An isoleucine projecting from a helix, just after two serines, marks this site on a bacterial HPr domain-containing protein. The binder is a nanobody (VHH). Every structure and outcome here is a computational prediction, with no binding measurement behind it.

Target: MTEKQVKIVNRLGLHVRPATAFAQIAGKYKSNILVIKDGQTINAKSSIELLTLAAIEGTVLTIKADGDDAEEAANALVKLVESKFGEE

Starting nanobody: EVQLVESGGRLVRTGGSLRLSCAASGFTFSDAELGWFRQAPGKEREVVAAINPGDGRAWHADSVKGRFTISRDNAKNTVYLQMNSLKPEDTAVYYCAAVGEDIRTGEWGFYWGQGTQVTVSS

The predicted pose of the binder on its target:
Amino acid sequence: MTEKQVKIVNRLGLHVRPATAFAQIAGKYKSNILVIKDGQTINAKSSIELLTLAAIEGTVLTIKADGDDAEEAANALVKLVESKFGEE
Amino acid sequence: EVQLVESGGRLVRTGGSLRLSCAASGFTFSDAELGWFRQAPGKEREVVAAINPGDGRAWHADSVKGRFTISRDNAKNTVYLQMNSLKPEDTAVYYCAAVGEDIRTGEWGFYWGQGTQVTVSS
């Protein structure tokens, strides 16, 4: 089980484009991956669930991964968030 | 214009079954993630189930797992929710949802239907 925290840093937050990108990256890994915000826990591999978080710039998310590739999965997702999902 | 139109909601007794349908248009259905949400009286809207494009991997909320099944028919641009072993706490307005690409603009969006009422009586 790997747990990491990451802060949303892109101006528009976790809208459709970043949520889709996040879910696509998460889906490449075999680990079970959860995202937690303010006690709300969702499946990181679902863009619909990610959008329900309504995470804006400055929001801190917790990524929990469990599986053989958990560390790699969590690192990839943190990197995606910190790169602003390729946005400004 | 993107449209999601739910149907099939009605009054049903505890233990009964019901199938909801959602007809979709205006976005690239086969590439879209689809889902069902519900909102019970006095509660916030919650996700019930979602189904990925491609391999069709489905997710169901713990409160409905084993009783509800989401499915999709890409040929008919339709997503379904099969609801078995219904309980009074399943009473809610059920909404169809999609994350998909608008066929006119090419932009990805998050879309909702108008909802269909499901009422489960004792």

Numbering is sequential along each chain and follows no antibody scheme. At the start, binder E33 in CDR1 hydrogen-bonds to target S46, S47 and the backbone of I48, while framework F37 rests against target I48 and T52. All mutations are in the binder, and each step builds on the best design so far.

Step 1 is R57->E + G106->R. R57 in CDR2 lies near the similarly charged target K45, and G106 in CDR3 has no stable contact. The pair is predicted to be deleterious. No reliable pose emerges, so the seemingly attractive charge reversal cannot be judged structurally.

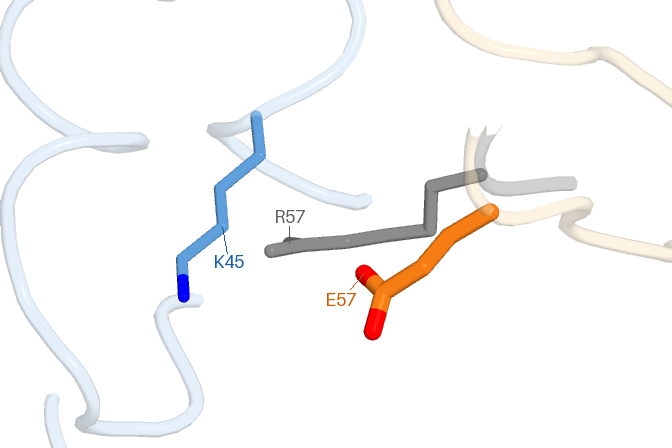
R57->E near target K45, with the old side chain gray, the new one orange and target residues blue. Each close-up shows one of several predicted models, with close polar atoms joined by dashes; the text counts only contacts that most of the models share.

Step 2, N52->Y + V99->T, changes a CDR2 residue that grazes target K45 and a CDR3 valine lying against target I48. It underperforms in silico, with an uncertain pose. A hydroxyl may suit that nonpolar contact poorly, though the tyrosine could also be responsible.

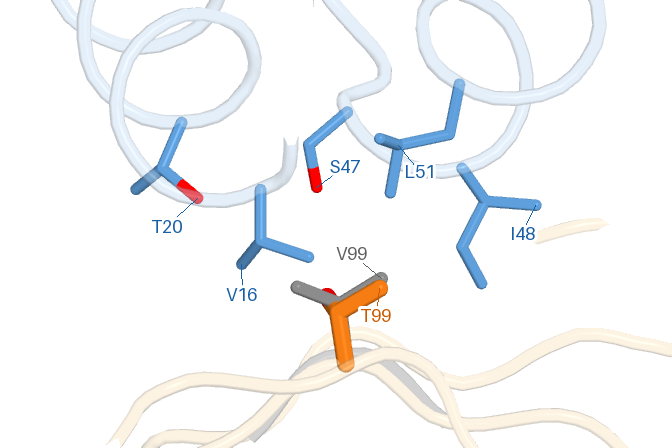
V99->T overlaid on the earlier pose, near target V16, I48 and L51.

Step 3 is L34->V + W59->H + F110->L. L34 (CDR1) brushes target I48, W59 (CDR2) leans on target E49, and F110 (CDR3) meets target L51. The set is expected to enhance affinity and is carried forward. H59 hydrogen-bonds to target N43 and E49, while V34 and L110 keep their predecessors' contacts. The new bonds may help, but no mutation is isolated.

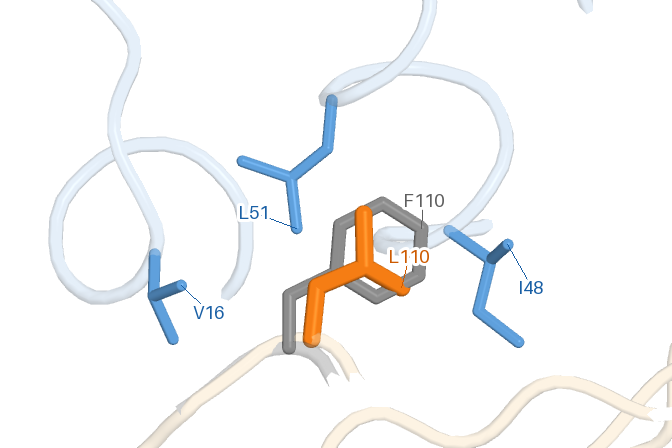
F110->L beside target V16, I48 and L51.

Step 4, E33->I + R57->Y + V99->N, replaces the partner of the target serines, an arginine skimming target G27 and K45, and the valine on target I48. It is predicted to be severely damaging, and no dependable pose results. Plausibly, isoleucine forfeits the hydrogen bonds while asparagine puts an amide against a hydrophobic surface.

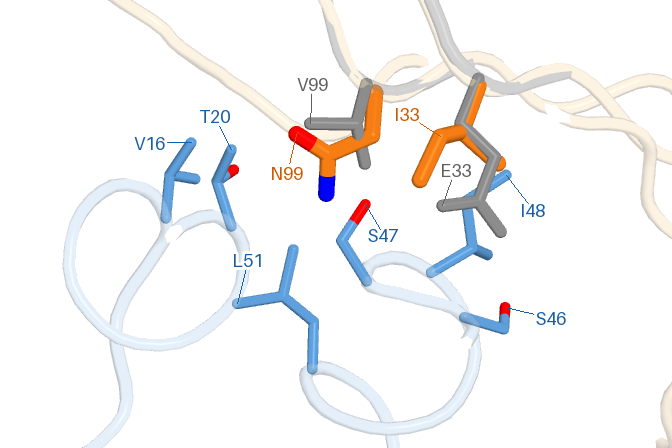
E33->I + V99->N overlaid on the earlier pose, near target S46, S47 and I48.

Step 5 brings G35->Y + A50->G, at CDR1 and CDR2 positions lightly touching target I48 and S46, respectively. Affinity is expected to fall sharply. The binder's placement is uncertain; there may be no room for a ring where glycine sits.

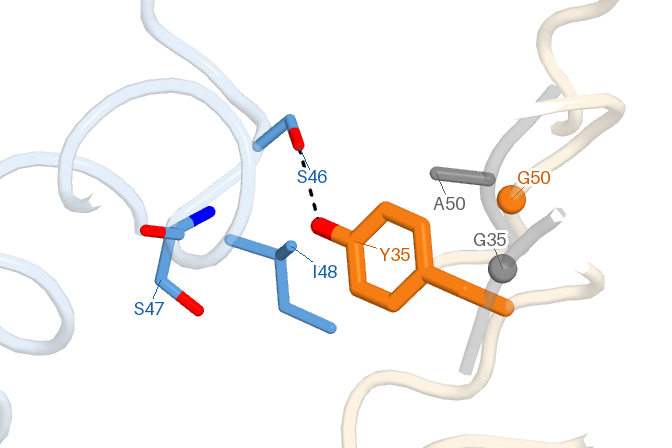
G35->Y + A50->G beside target S46, S47 and I48.

Step 6 is N52->Q + H59->L. N52 grazes target K45, and H59 bonds to target N43 and E49. The pair outperforms in silico and is kept. Q52 brushes target K45 and S46, and L59 settles against target N43 and K45. The histidine's bonds thus seem dispensable, perhaps because leucine suits the hydrocarbon stretch of the lysine.

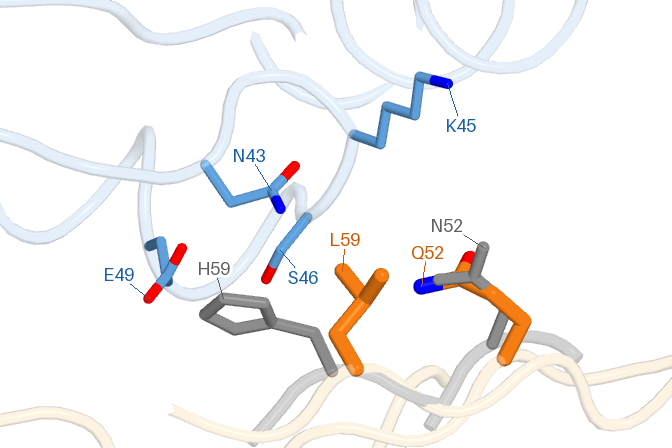
N52->Q + H59->L among target N43, K45, S46 and E49.

Step 7, A58->S + E101->Y, alters CDR2 and CDR3 residues without lasting target contacts. It is expected to reduce affinity. Neither replacement engages the target, so contacts do not explain the result.

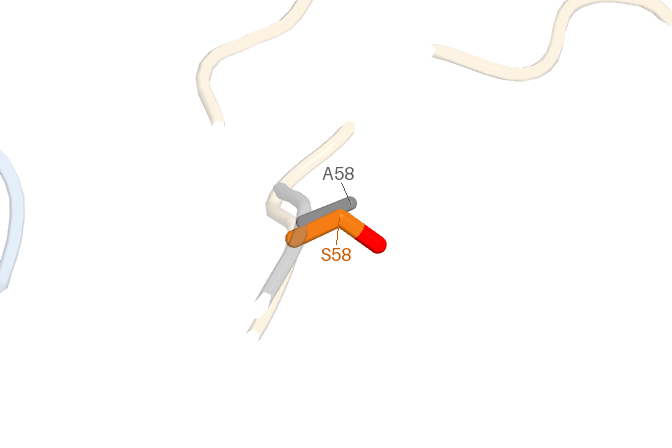
A58->S, with no target residue close enough to draw.

Step 8 combines E101->Y + G106->E + G109->A in CDR3, where of the three only G109 reaches the target, faintly, at V16. The variant underperforms in silico. The new side chains add no contacts, while binder L59 trades target N43 for E49 and framework V47 trades target E49 for T52. The cost may be indirect.

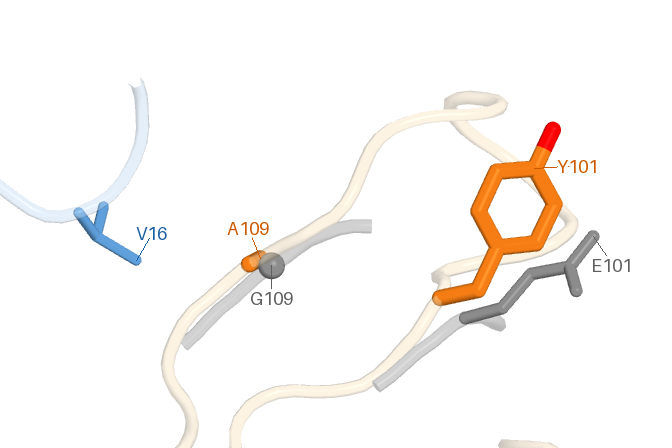
E101->Y + G109->A near target V16, with the old binder overlaid on the new pose.

Step 9 is G109->A + L110->V, changing the glycine near target V16 and the leucine against target L51. It is predicted to be strongly deleterious and yields no trustworthy pose. Valine may be too short, or the loop may need its flexible glycine.

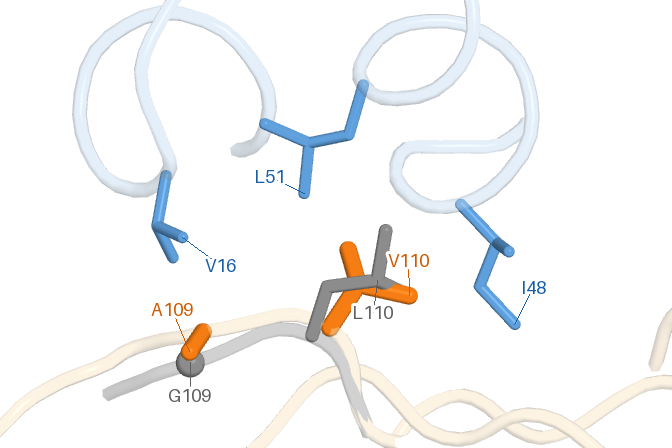
G109->A + L110->V overlaid on the earlier pose, near target V16, I48 and L51.

Step 10 makes R57->Q + A97->M + L110->F. R57 skims target G27 and K45, A97 in CDR3 contacts target I48, and L110 contacts target L51. A large loss of affinity is predicted, with the pose unresolved. Two larger side chains may crowd the helix, although the starting design accommodates F110.

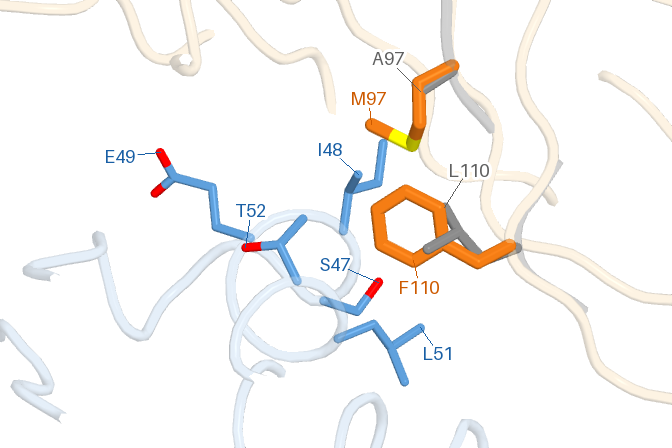
A97->M + L110->F overlaid on the earlier pose, near target I48, L51 and T52.

Step 11 is R57->H + L59->N + W108->Y. R57 grazes target G27 and K45, L59 lies against target N43 and K45, and W108 in CDR3 brushes target V16. The set underperforms badly in silico. H57 loses contact, N59 hydrogen-bonds to target N43, and Y108 packs against target V16. These gains may not repay the lost contacts around target K45.

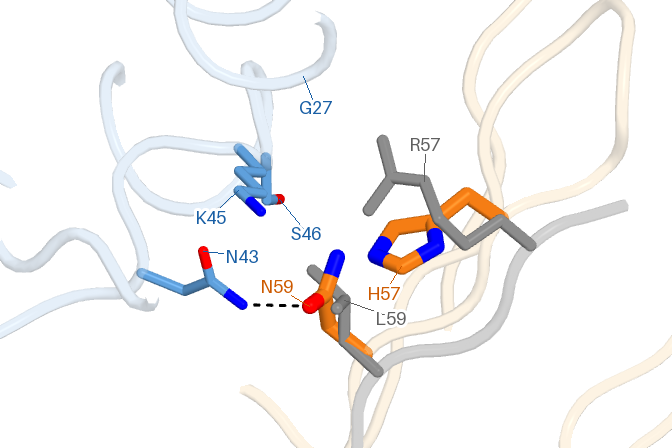
R57->H + L59->N near target G27, N43, K45 and S46.

Step 12, A98->L + V99->L + L110->Y, enlarges three CDR3 residues: the first grazes target I48, the second rests on it, and the third meets target L51. It is predicted to be highly damaging. No clear pose is found, possibly because the added bulk keeps the surfaces apart.

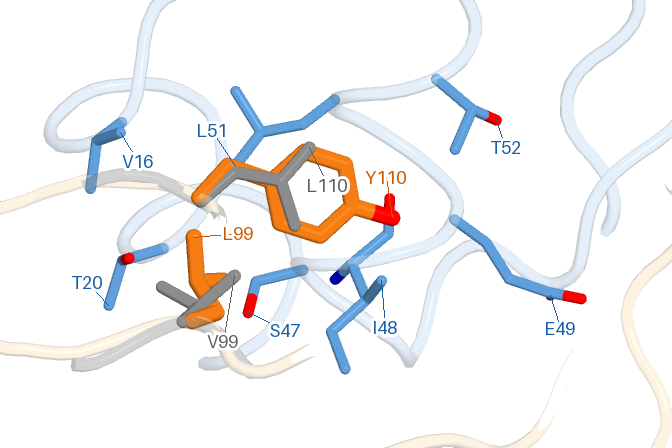
V99->L + L110->Y overlaid on the earlier pose, near target V16, I48 and L51.

Step 13 is E101->Y + G106->E + W108->G. Of these, only W108 touches the target, lightly, at V16. The combination is predicted to be beneficial and is adopted. Y101 now packs against target V16, binder L110 also reaches target I48, and E106 makes no stable contact. Since Y101 finds no partner in steps 7 and 8, removing the tryptophan may give it room.

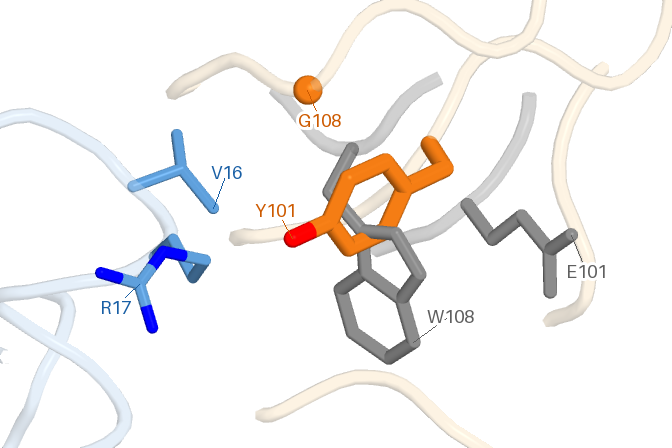
E101->Y + W108->G beside target V16 and R17.

Step 14, E33->D + G108->K, shortens the acid bonded to target S46 and S47 and replaces the glycine near target V16. It is expected to reduce affinity greatly, and the pose is unreliable. Aspartate may fall short of the serines, or lysine may crowd the loop.

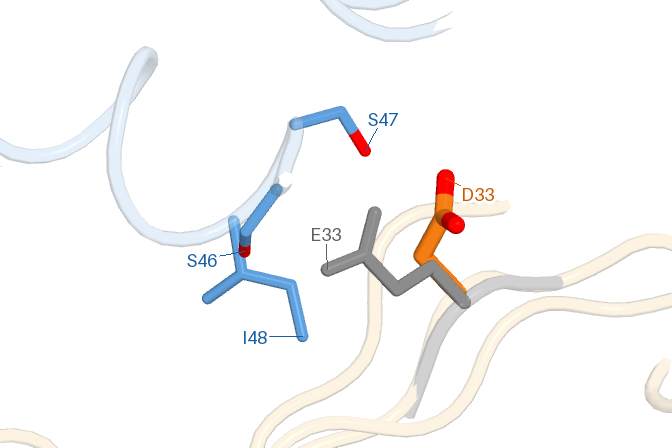
E33->D overlaid on the earlier pose, near target S46, S47 and I48.

Step 15 is A97->G + Y101->R + L110->M. Here A97 grazes target I48, Y101 covers target V16, and L110 spans target I48 and L51. The variant underperforms by a wide margin in silico. The pose shifts: R101 disengages, M110 keeps only target I48, and binder E33 loses a hydrogen bond to target S47. Poorer hydrophobic fit may unsettle the polar contacts too.

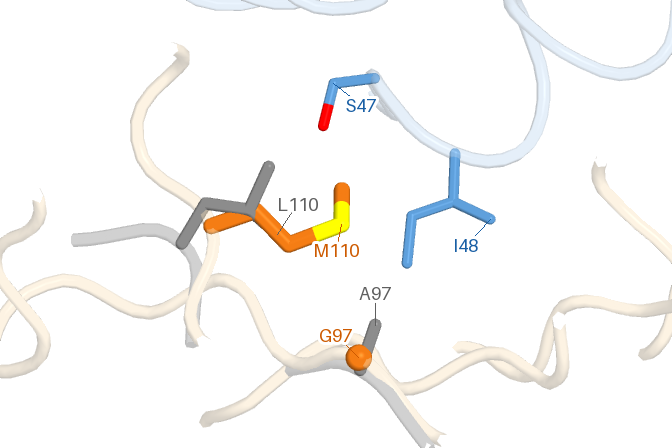
A97->G + L110->M near target S47 and I48, with the old binder overlaid on the new pose.

Step 16 tries L59->W + I103->L + E106->G. L59 sits against target K45 and S46, while the two CDR3 residues lack stable contacts. The change is predicted to be deleterious. W59 only skims target N43 and E49, suggesting that the ring fits less well than leucine.

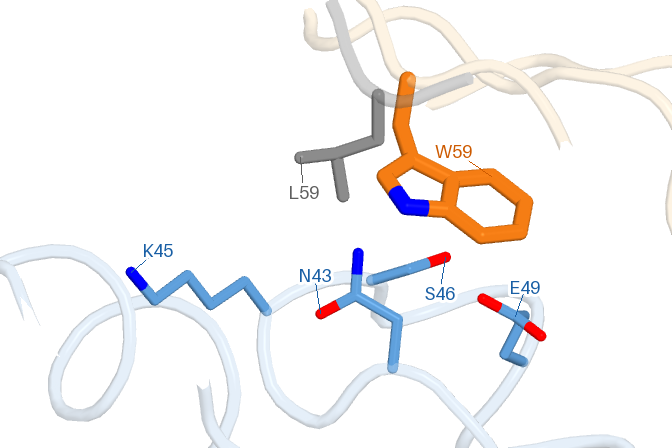
L59->W among target N43, K45, S46 and E49.

Step 17, S30->D + A32->S + A58->S, changes CDR1 and CDR2 residues with no persistent target contact. It is predicted to be advantageous and is retained. The replacements do not engage the target either, leaving the gain unexplained.

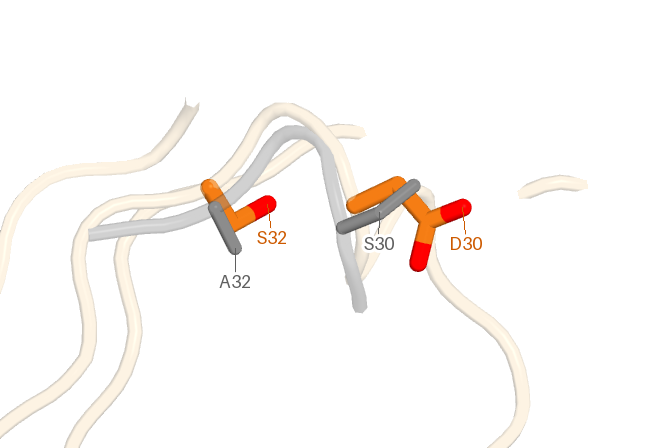
S30->D + A32->S, with no target residue close enough to draw.

Step 18 is V34->I + L59->W + G108->W. L59 rests on target K45, while V34 and G108 brush target I48 and V16, respectively. Affinity is expected to drop steeply. W59 leans on target E49 instead, and binder V99 loses target V16 and L51, so the large rings may disturb the central packing.

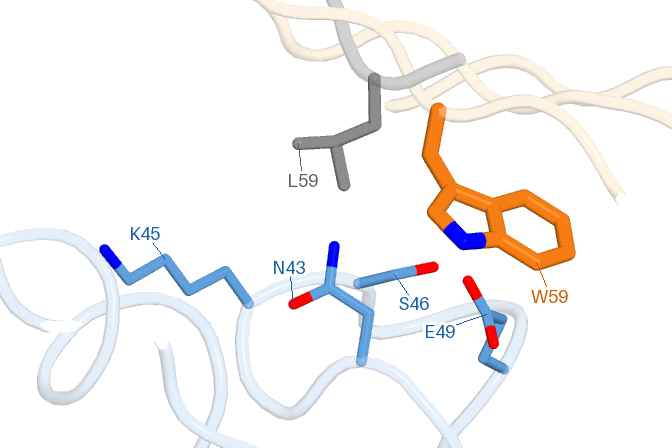
L59->W beside target N43, K45, S46 and E49.

Step 19 is E33->T + R57->L + A98->V. E33 bonds to the target serines, while R57 and A98 graze target G27 and I48, respectively. The set is predicted to be very damaging, with no convincing pose. Threonine probably lacks the reach and charge to replace glutamate, though the other mutations may contribute.

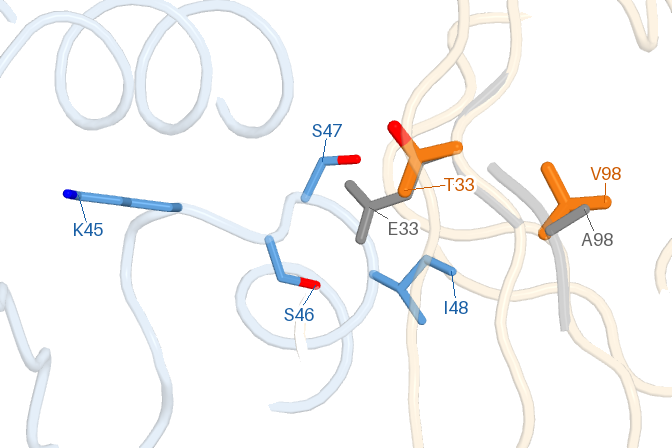
E33->T + A98->V overlaid on the earlier pose, near target S46, S47 and I48.

The best design overall comes from step 17 and accumulates the mutations of steps 3, 6, 13 and 17. It far outperforms the starting nanobody in silico, with moderate confidence in its predicted interface.

Final nanobody: EVQLVESGGRLVRTGGSLRLSCAASGFTFDDSEVGWFRQAPGKEREVVAAIQPGDGRSLHADSVKGRFTISRDNAKNTVYLQMNSLKPEDTAVYYCAAVGYDIRTEEGGLYWGQGTQVTVSS

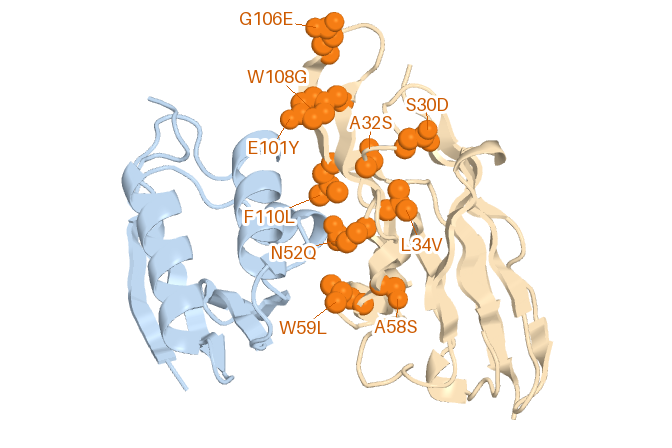
The final complex, with the target pale blue, the binder pale orange and side chains that differ from the start as orange spheres.

For this target, the predictions favor a glutamate at binder position 33, hydrogen-bonded to target S46 and S47, beside a closely fitted hydrophobic surface. Binder F37, A97, V99 and L110 surround target I48, and the last two also cover target L51. At the edges, they favor leucine at binder 59 against target K45, framework V47 against target E49, and tyrosine at binder 101 against target V16, accompanied by glycine at 108.

The predictions disfavor variants that replace binder E33, make 99 polar, enlarge 35, 97, 98 or 109, exchange L110, or return tryptophan to 59. Every variant that replaces binder R57 also loses ground, despite its light contacts. Because the mutations come in groups, these preferences for individual positions remain inferences.